Client: The target is a Peptidase A2 domain-containing protein from Anoxybacillus.

Target sequence: MIELRIEEGMLLATLQLTHKNKTIKLKRALIDTGSTGTIVCADQAATIGIVPEENDSIYRISGVGGTEFVYAKIVDEIMIGSMKAANFEIEFGAMEYGVELDAIIGLDCLLHIGAVIDLEKLILYVR

Starting minibinder sequence: SEREEFMEEVQEFIDELREEGDPTSLSFANFLQQELEILKNMPEEEAKQLMKAIARFMEWIEIAR

In silico complex, binder last:
Amino acid sequence: MIELRIEEGMLLATLQLTHKNKTIKLKRALIDTGSTGTIVCADQAATIGIVPEENDSIYRISGVGGTEFVYAKIVDEIMIGSMKAANFEIEFGAMEYGVELDAIIGLDCLLHIGAVIDLEKLILYVR
Amino acid sequence: SEREEFMEEVQEFIDELREEGDPTSLSFANFLQQELEILKNMPEEEAKQLMKAIARFMEWIEIAR
Repeated sequence: MIELRIEEGMLLATLQLTHKNKTIKLKRALIDTGSTGTIVCADQAATIGIVPEENDSIYRISGVGGTEFVYAKIVDEIMIGSMKAANFEIEFGAMEYGVELDAIIGLDCLLHIGAVIDLEKLILYVR
Repeated sequence: SEREEFMEEVQEFIDELREEGDPTSLSFANFLQQELEILKNMPEEEAKQLMKAIARFMEWIEIAR
């Protein structure tokens, strides 16, 4: 169980990402059940050596904010509080959406961990 | 123009990647070369957005080197 935060109308959690024994904490991770994928700030991931590699899938994503490239990589572990997912596919992009975000925790991750979101108590837990 | 100057900068980066010659560098060089071809004929507003995306991707590749 972890406590969630609401800032500027956004439901936020801390997402921890570990790859090849290096870890970063993404403190402003938006919980977004409307997103099919989980996306992390590429600049922050680069601080622990996560960068594009030959076999990574590269996608062009177009939206209201314009075009960006994201690349996908299976990372060793992600964690939300004590809730973990091993060998999970994460997309990495610029995250330049006009608001300060470090990550978007999408439905893929929420379903995988079996998340329950209690909006009255502002907590996330798994059953 | 700004687009032409950017394309020259990207081409120099592509040339450096091809000189490195490893499979990873060659793969990224080919990707960027394809994006330059798309950028060349793109309407101005879309071109600005693609140039930004290319620049960000190059930054991440540079960190890997």

Consultant: All structures and binding effects here are computed, not measured.

Client: Does the binder's A53I+F57P variant lose affinity for the target?

Consultant: Yes, predicted affinity drops. In binder helix 3, A53 rests on target E68 and F69, and F57 on target P52, I58 and F69. The variant has no reliable placement. Proline removes the aromatic ring and may disrupt the helix, though isoleucine could contribute.

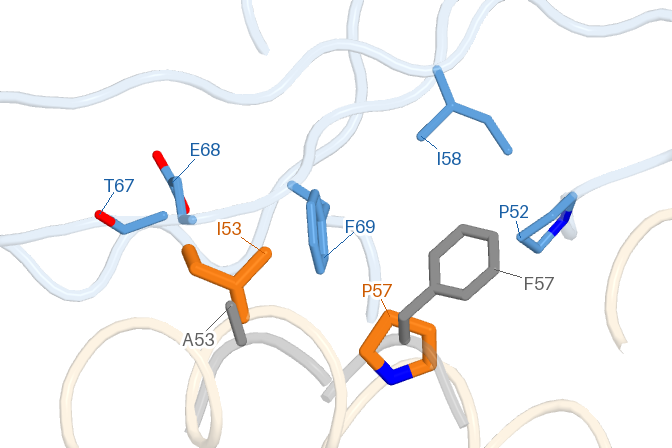
A53I+F57P overlaid on the earlier pose, with old side chains gray, new ones orange, and target P52, I58, E68 and F69 blue. Here and below, any dashes link polar atoms that lie close in one sampled model; only those that persist from model to model count as bonds in the text.

Client: Tighter or looser binding after E35D?

Consultant: Looser, the prediction says. In binder helix 2, either acid forms a salt bridge with target R60 and touches target F69, so the contacts don't explain the shorter side chain's disadvantage.

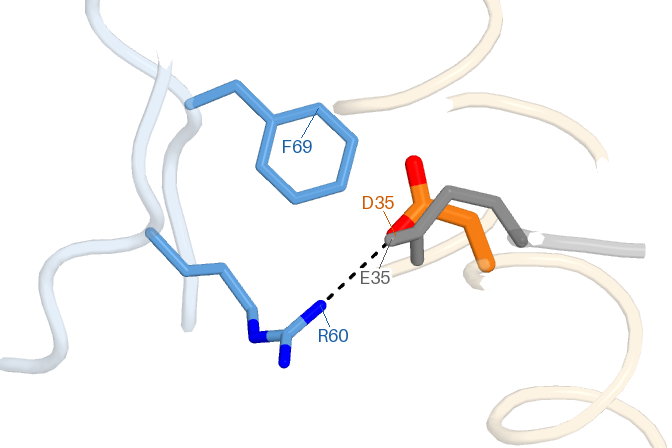
E35D beside target R60 and F69.

Client: Does S27L+F31Y strengthen binding?

Consultant: No, modelled binding gets weaker. In helix 2, leucine leans on target E54, which serine only grazed, and tyrosine keeps phenylalanine's contacts with target I58 and F69. Its hydroxyl may suit that nonpolar patch poorly, but neither substitution is tested alone.

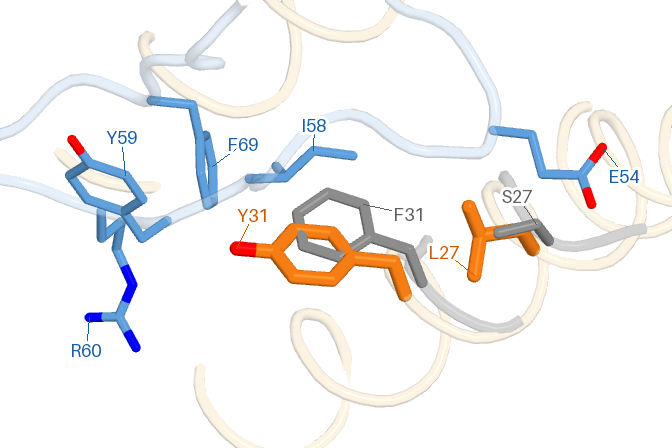
S27L+F31Y near target E54, I58 and F69.

Client: Does F28H compromise binding relative to the starting design?

Consultant: No, it's a predicted improvement. Phenylalanine in helix 2 lay against target P52 and E53. Histidine touches target V51 and hydrogen bonds to the P52 backbone, which phenylalanine's ring cannot do and which may explain the gain. F28H is carried forward.

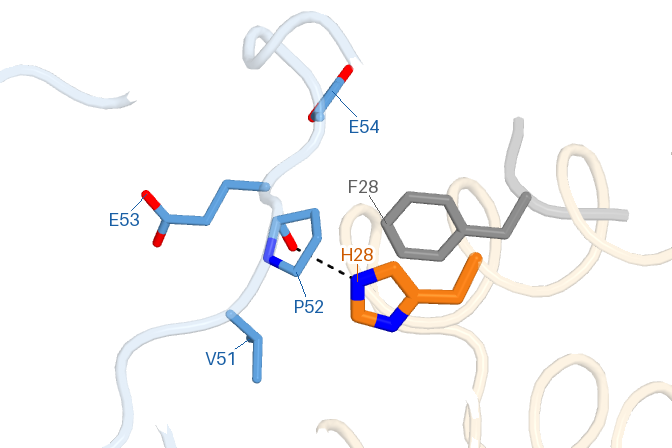
F28H beside target V51, P52 and E53.

Client: Should H28Q+A53E+I63A go into affinity maturation?

Consultant: No, it's expected to undermine binding severely. Glutamine keeps the bond to target P52. Glutamate gains one to the target's F69 backbone but sits near target E96, where like charges may repel. Alanine at 63, in helix 3, retains target A46 but loses D43 and T47.

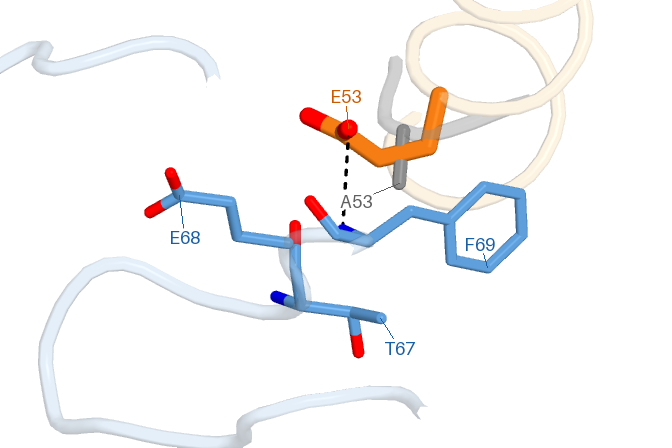
A53E beside target T67, E68 and F69.

Client: Is F31T+E35R+F57N an improvement over the best design so far?

Consultant: No, it's a large predicted step backward, with no dependable bound structure. The binder loses two rings that covered target I58 and F69, and its acidic partner for target R60 turns positive. Both lost burial and repulsion are plausible causes.

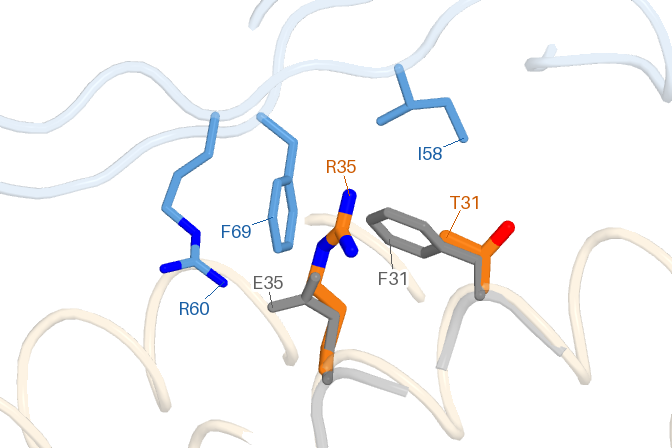
F31T+E35R overlaid on the earlier pose, near target I58, R60 and F69.

Client: Does F31G+I54F lose affinity?

Consultant: Yes, computed affinity falls sharply, and the binder's placement is uncertain. Glycine removes the ring lying on target I58 and F69 and may loosen helix 2. Binder I54 also touched target F69, where phenylalanine might be too bulky.

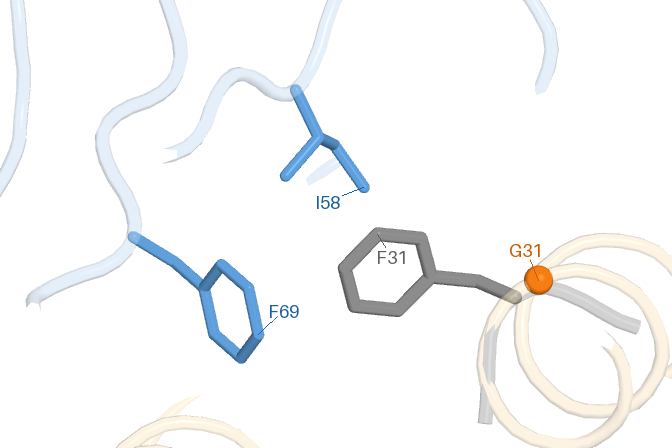
F31G overlaid on the earlier pose, near target I58 and F69.

Client: Tighter or looser after F31H+A53L?

Consultant: Much looser, as modelled, with no trustworthy new contacts. Histidine brings polarity to the ring facing target I58 and F69, while leucine may overfill alanine's space against target T67 and F69.

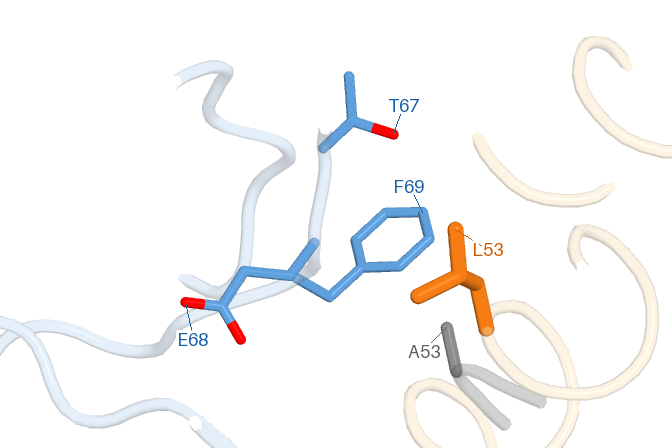
A53L beside target T67, E68 and F69.

Client: Does H28N+F57D+A64L strengthen binding?

Consultant: No, predicted binding is far weaker, and no convincing pose emerges. Aspartate puts a charge where the binder covered target P52, I58 and F69, which is probably costly. Asparagine may lose histidine's backbone bond, and leucine may crowd target A46 and G49, where alanine fitted.

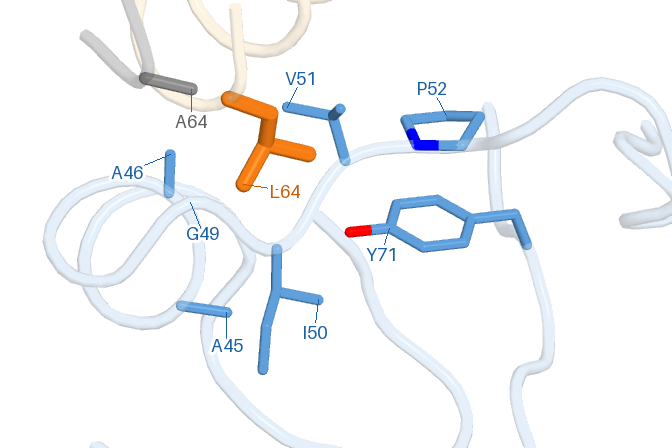
A64L overlaid on the earlier pose, near target A46, G49 and V51.

Client: Does H28L+I61E+I63F compromise binding relative to the best design so far?

Consultant: Yes, badly, by prediction, leaving the pose unresolved. Leucine cannot supply histidine's hydrogen bond to target P52. Glutamate adds charge where isoleucine grazed target V51, and phenylalanine adds bulk beside target D43, A46 and T47. Their effects can't be separated.

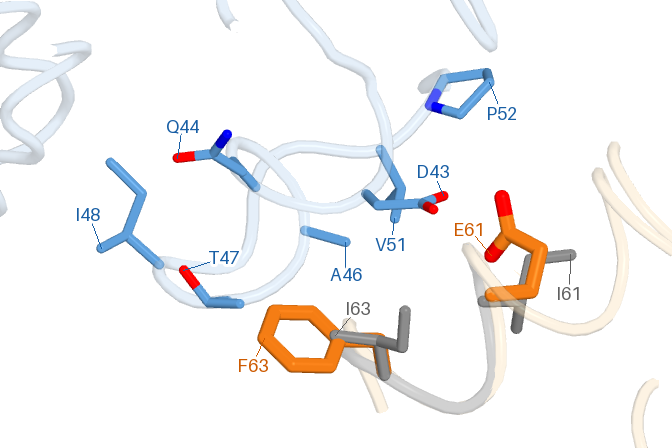
I61E+I63F overlaid on the earlier pose, near target D43, A46, T47 and V51.

Client: Should Q49N+I63L go into affinity maturation?

Consultant: No, it seems to reduce computed binding. In helix 3, asparagine touches target G66 as glutamine did. Leucine keeps target A46 but loses isoleucine's contacts with D43 and T47, so side-chain shape may matter in this pose.

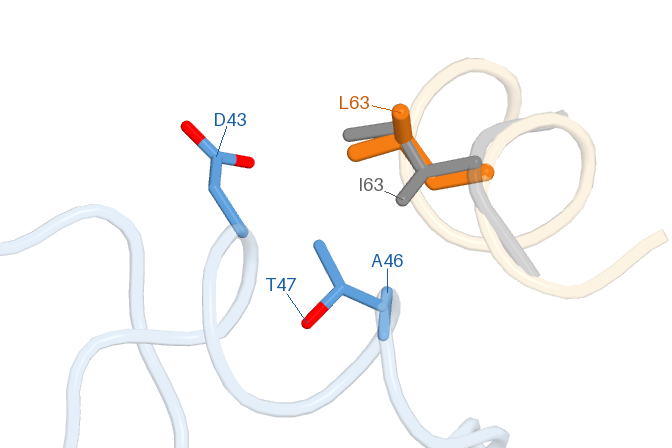
I63L beside target D43, A46 and T47.

Client: Is F57W+W60Y an improvement over the best design so far?

Consultant: Yes, a large predicted improvement. Tryptophan at 57 keeps target P52, I58 and F69 and extends to V70 and Y71, suggesting that the larger ring fills this hydrophobic surface better. Tyrosine at 60 keeps target A42 and the hydrogen bond to D43, while trading target Y71, G93 and A94 for A46 and V51.

The binder also shifts. Its S27 and N30 gain hydrogen bonds to target E54, its F31 leaves target F69, and its E35 loses the salt bridge to target R60. Neither substitution earns the credit alone, and both are carried forward with F28H.

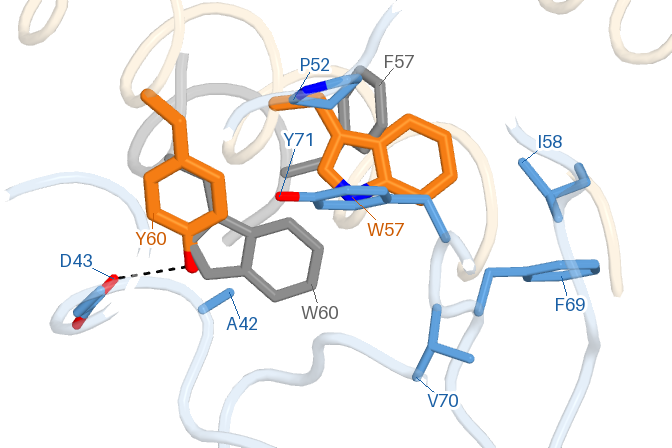
F57W+W60Y among target A42, D43, P52, I58, F69, V70 and Y71.

Client: Does N30L+Q49F+A53L lose affinity?

Consultant: Yes, a heavy loss is expected, with no reliable pose. Leucine at 30 cannot make asparagine's hydrogen bond to target E54. Binder Q49 and A53 both rested on target F69, and enlarging them may crowd that ring.

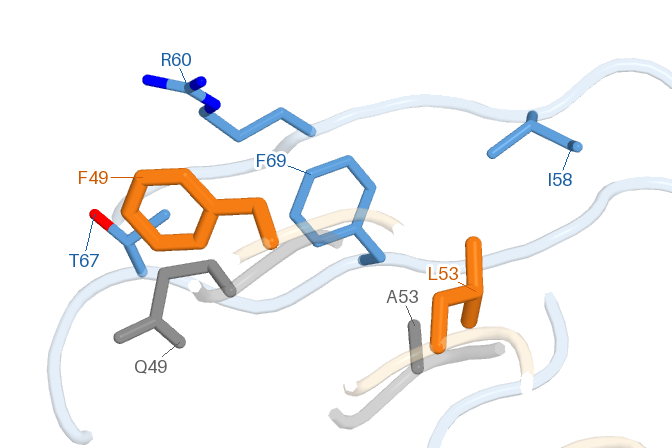
Q49F+A53L near target I58, R60, T67 and F69.

Client: Tighter or looser after S27Y+Q49M?

Consultant: Far looser, in the prediction. Binder S27 hydrogen bonded to the target's E54 backbone. Tyrosine instead lies against target E54 and I58 and bonds to the D56 backbone. Position 49 moves from target F69 to G66, and in the shifted pose binder N30 loses target E54. The new contacts apparently don't make up for the old ones.

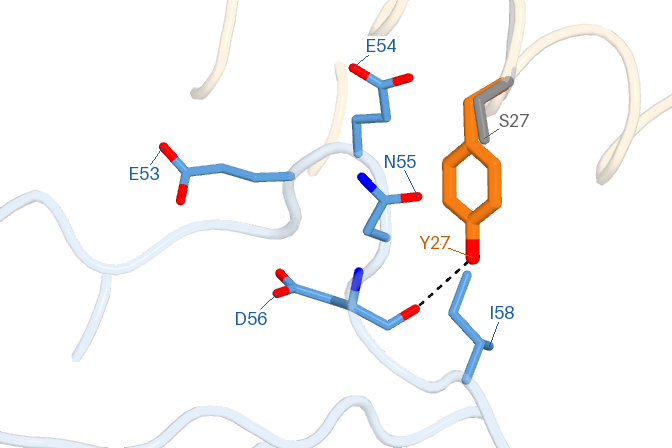
S27Y near target E54, D56 and I58, with the old binder overlaid on the new pose.

Client: Does Q34K+W57F strengthen binding?

Consultant: No, modelled binding weakens. Lysine in helix 2 bonds to the backbone of target E54, a residue glutamine hardly reached. But phenylalanine loses target F69 and V70, and binder Y60 loses its bond to target D43. That fits a preference for tryptophan at 57 without isolating it.

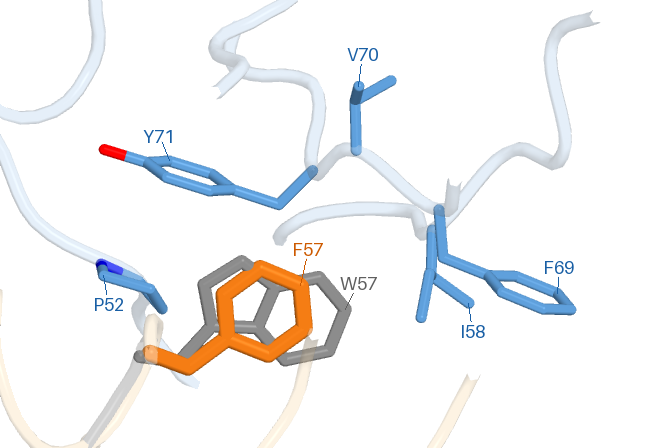
W57F beside target P52, I58, F69, V70 and Y71.

Client: Does E46Q+Y60I compromise binding relative to the best design so far?

Consultant: Yes, it's predicted to. Neutral glutamine in helix 3 gives up glutamate's salt bridge to target R60. Isoleucine finds nonpolar contacts, including target P52 and Y71, but cannot replace tyrosine's bond to target D43. The binder shifts, and its H28 and N30 lose hydrogen bonds too, so lost polar pairing is a likely cause.

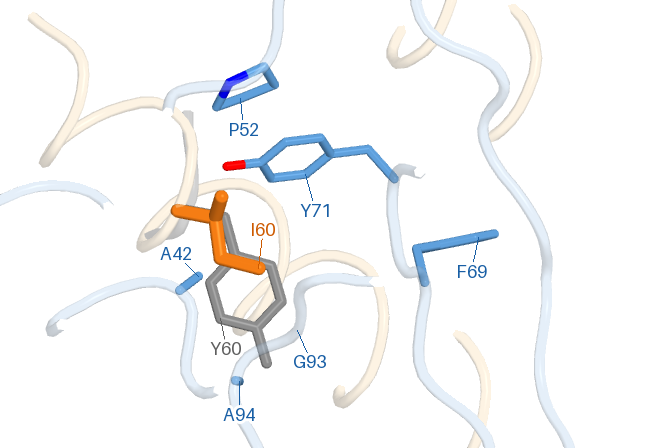
Y60I near target A42, P52 and Y71, with the old binder overlaid on the new pose.

Client: Should P23S go into affinity maturation?

Consultant: It's optional, as predicted binding seems unaffected. Neither proline nor serine at this helix 2 position makes lasting contact with the target. The best design so far stays unchanged.

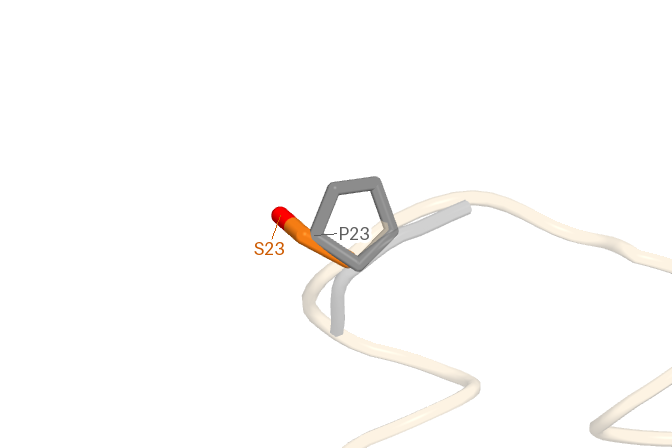
P23S, with no target residue close enough to draw.

Client: Is P23S+E35A+I63L an improvement over the best design so far?

Consultant: Yes, computed binding improves. Positions 23 and 63 have no steady contact before or after, and alanine only brushes target I58, where glutamate rested. Binder I38 now reaches target I58, and binder F31 reaches target Y71. Removing an acid that no longer pairs with target R60 may help beside this nonpolar patch, but only P23S has been tried alone in this design. All three are kept.

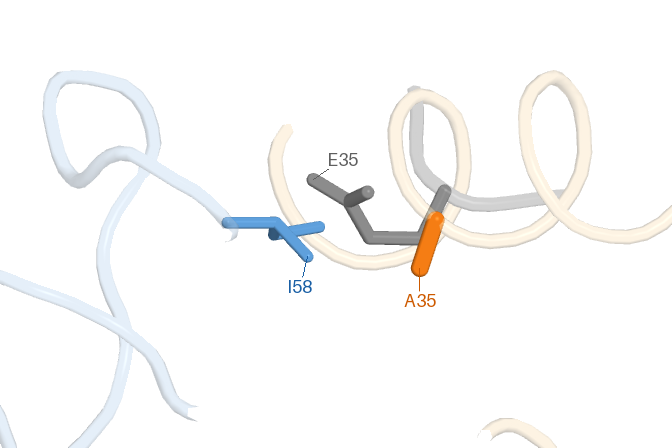
E35A beside target I58.

Client: Which design is best overall?

Consultant: The one carrying P23S+F28H+E35A+F57W+W60Y+I63L, which is predicted to bind far better than the start.

Final sequence: SEREEFMEEVQEFIDELREEGDSTSLSHANFLQQALEILKNMPEEEAKQLMKAIARWMEYIELAR

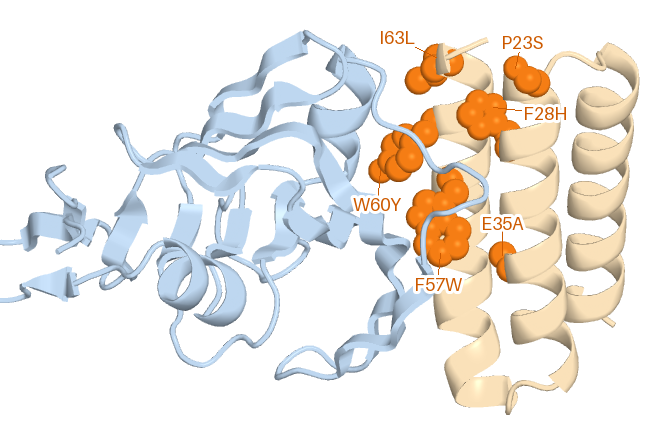
The final complex, with the target pale blue, the binder pale orange, and side chains that differ from the start as orange spheres.

Client: What does this target want from a binder?

Consultant: The predictions favor an aromatic core over target P52, I58, F69 and Y71, supplied by binder F31 and W57. Beside it, binder Y60 offers a ring for packing and a hydrogen bond to target D43. Binder I38 adds nonpolar contact with target I58, while binder M42, Q49, L50 and a small A53 surround target F69.

Around that core, they favor polar side chains that meet specific partners: binder H28 for the target's P52 backbone, and binder S27 and N30 for target E54. Charges are complementary, with binder E46 facing target R60, and binder K52 and R56 facing target E96. Positions 35 and 63 appear to depend on the pose, and 23 tolerates proline or serine.

The predictions argue against small or polar replacements at 31 and 57, proline within helix 3, larger or acidic residues at 53, and hydrophobic replacements for the hydrogen-bonding residues. Most of those warnings come from combined substitutions, so they are less certain for any single position.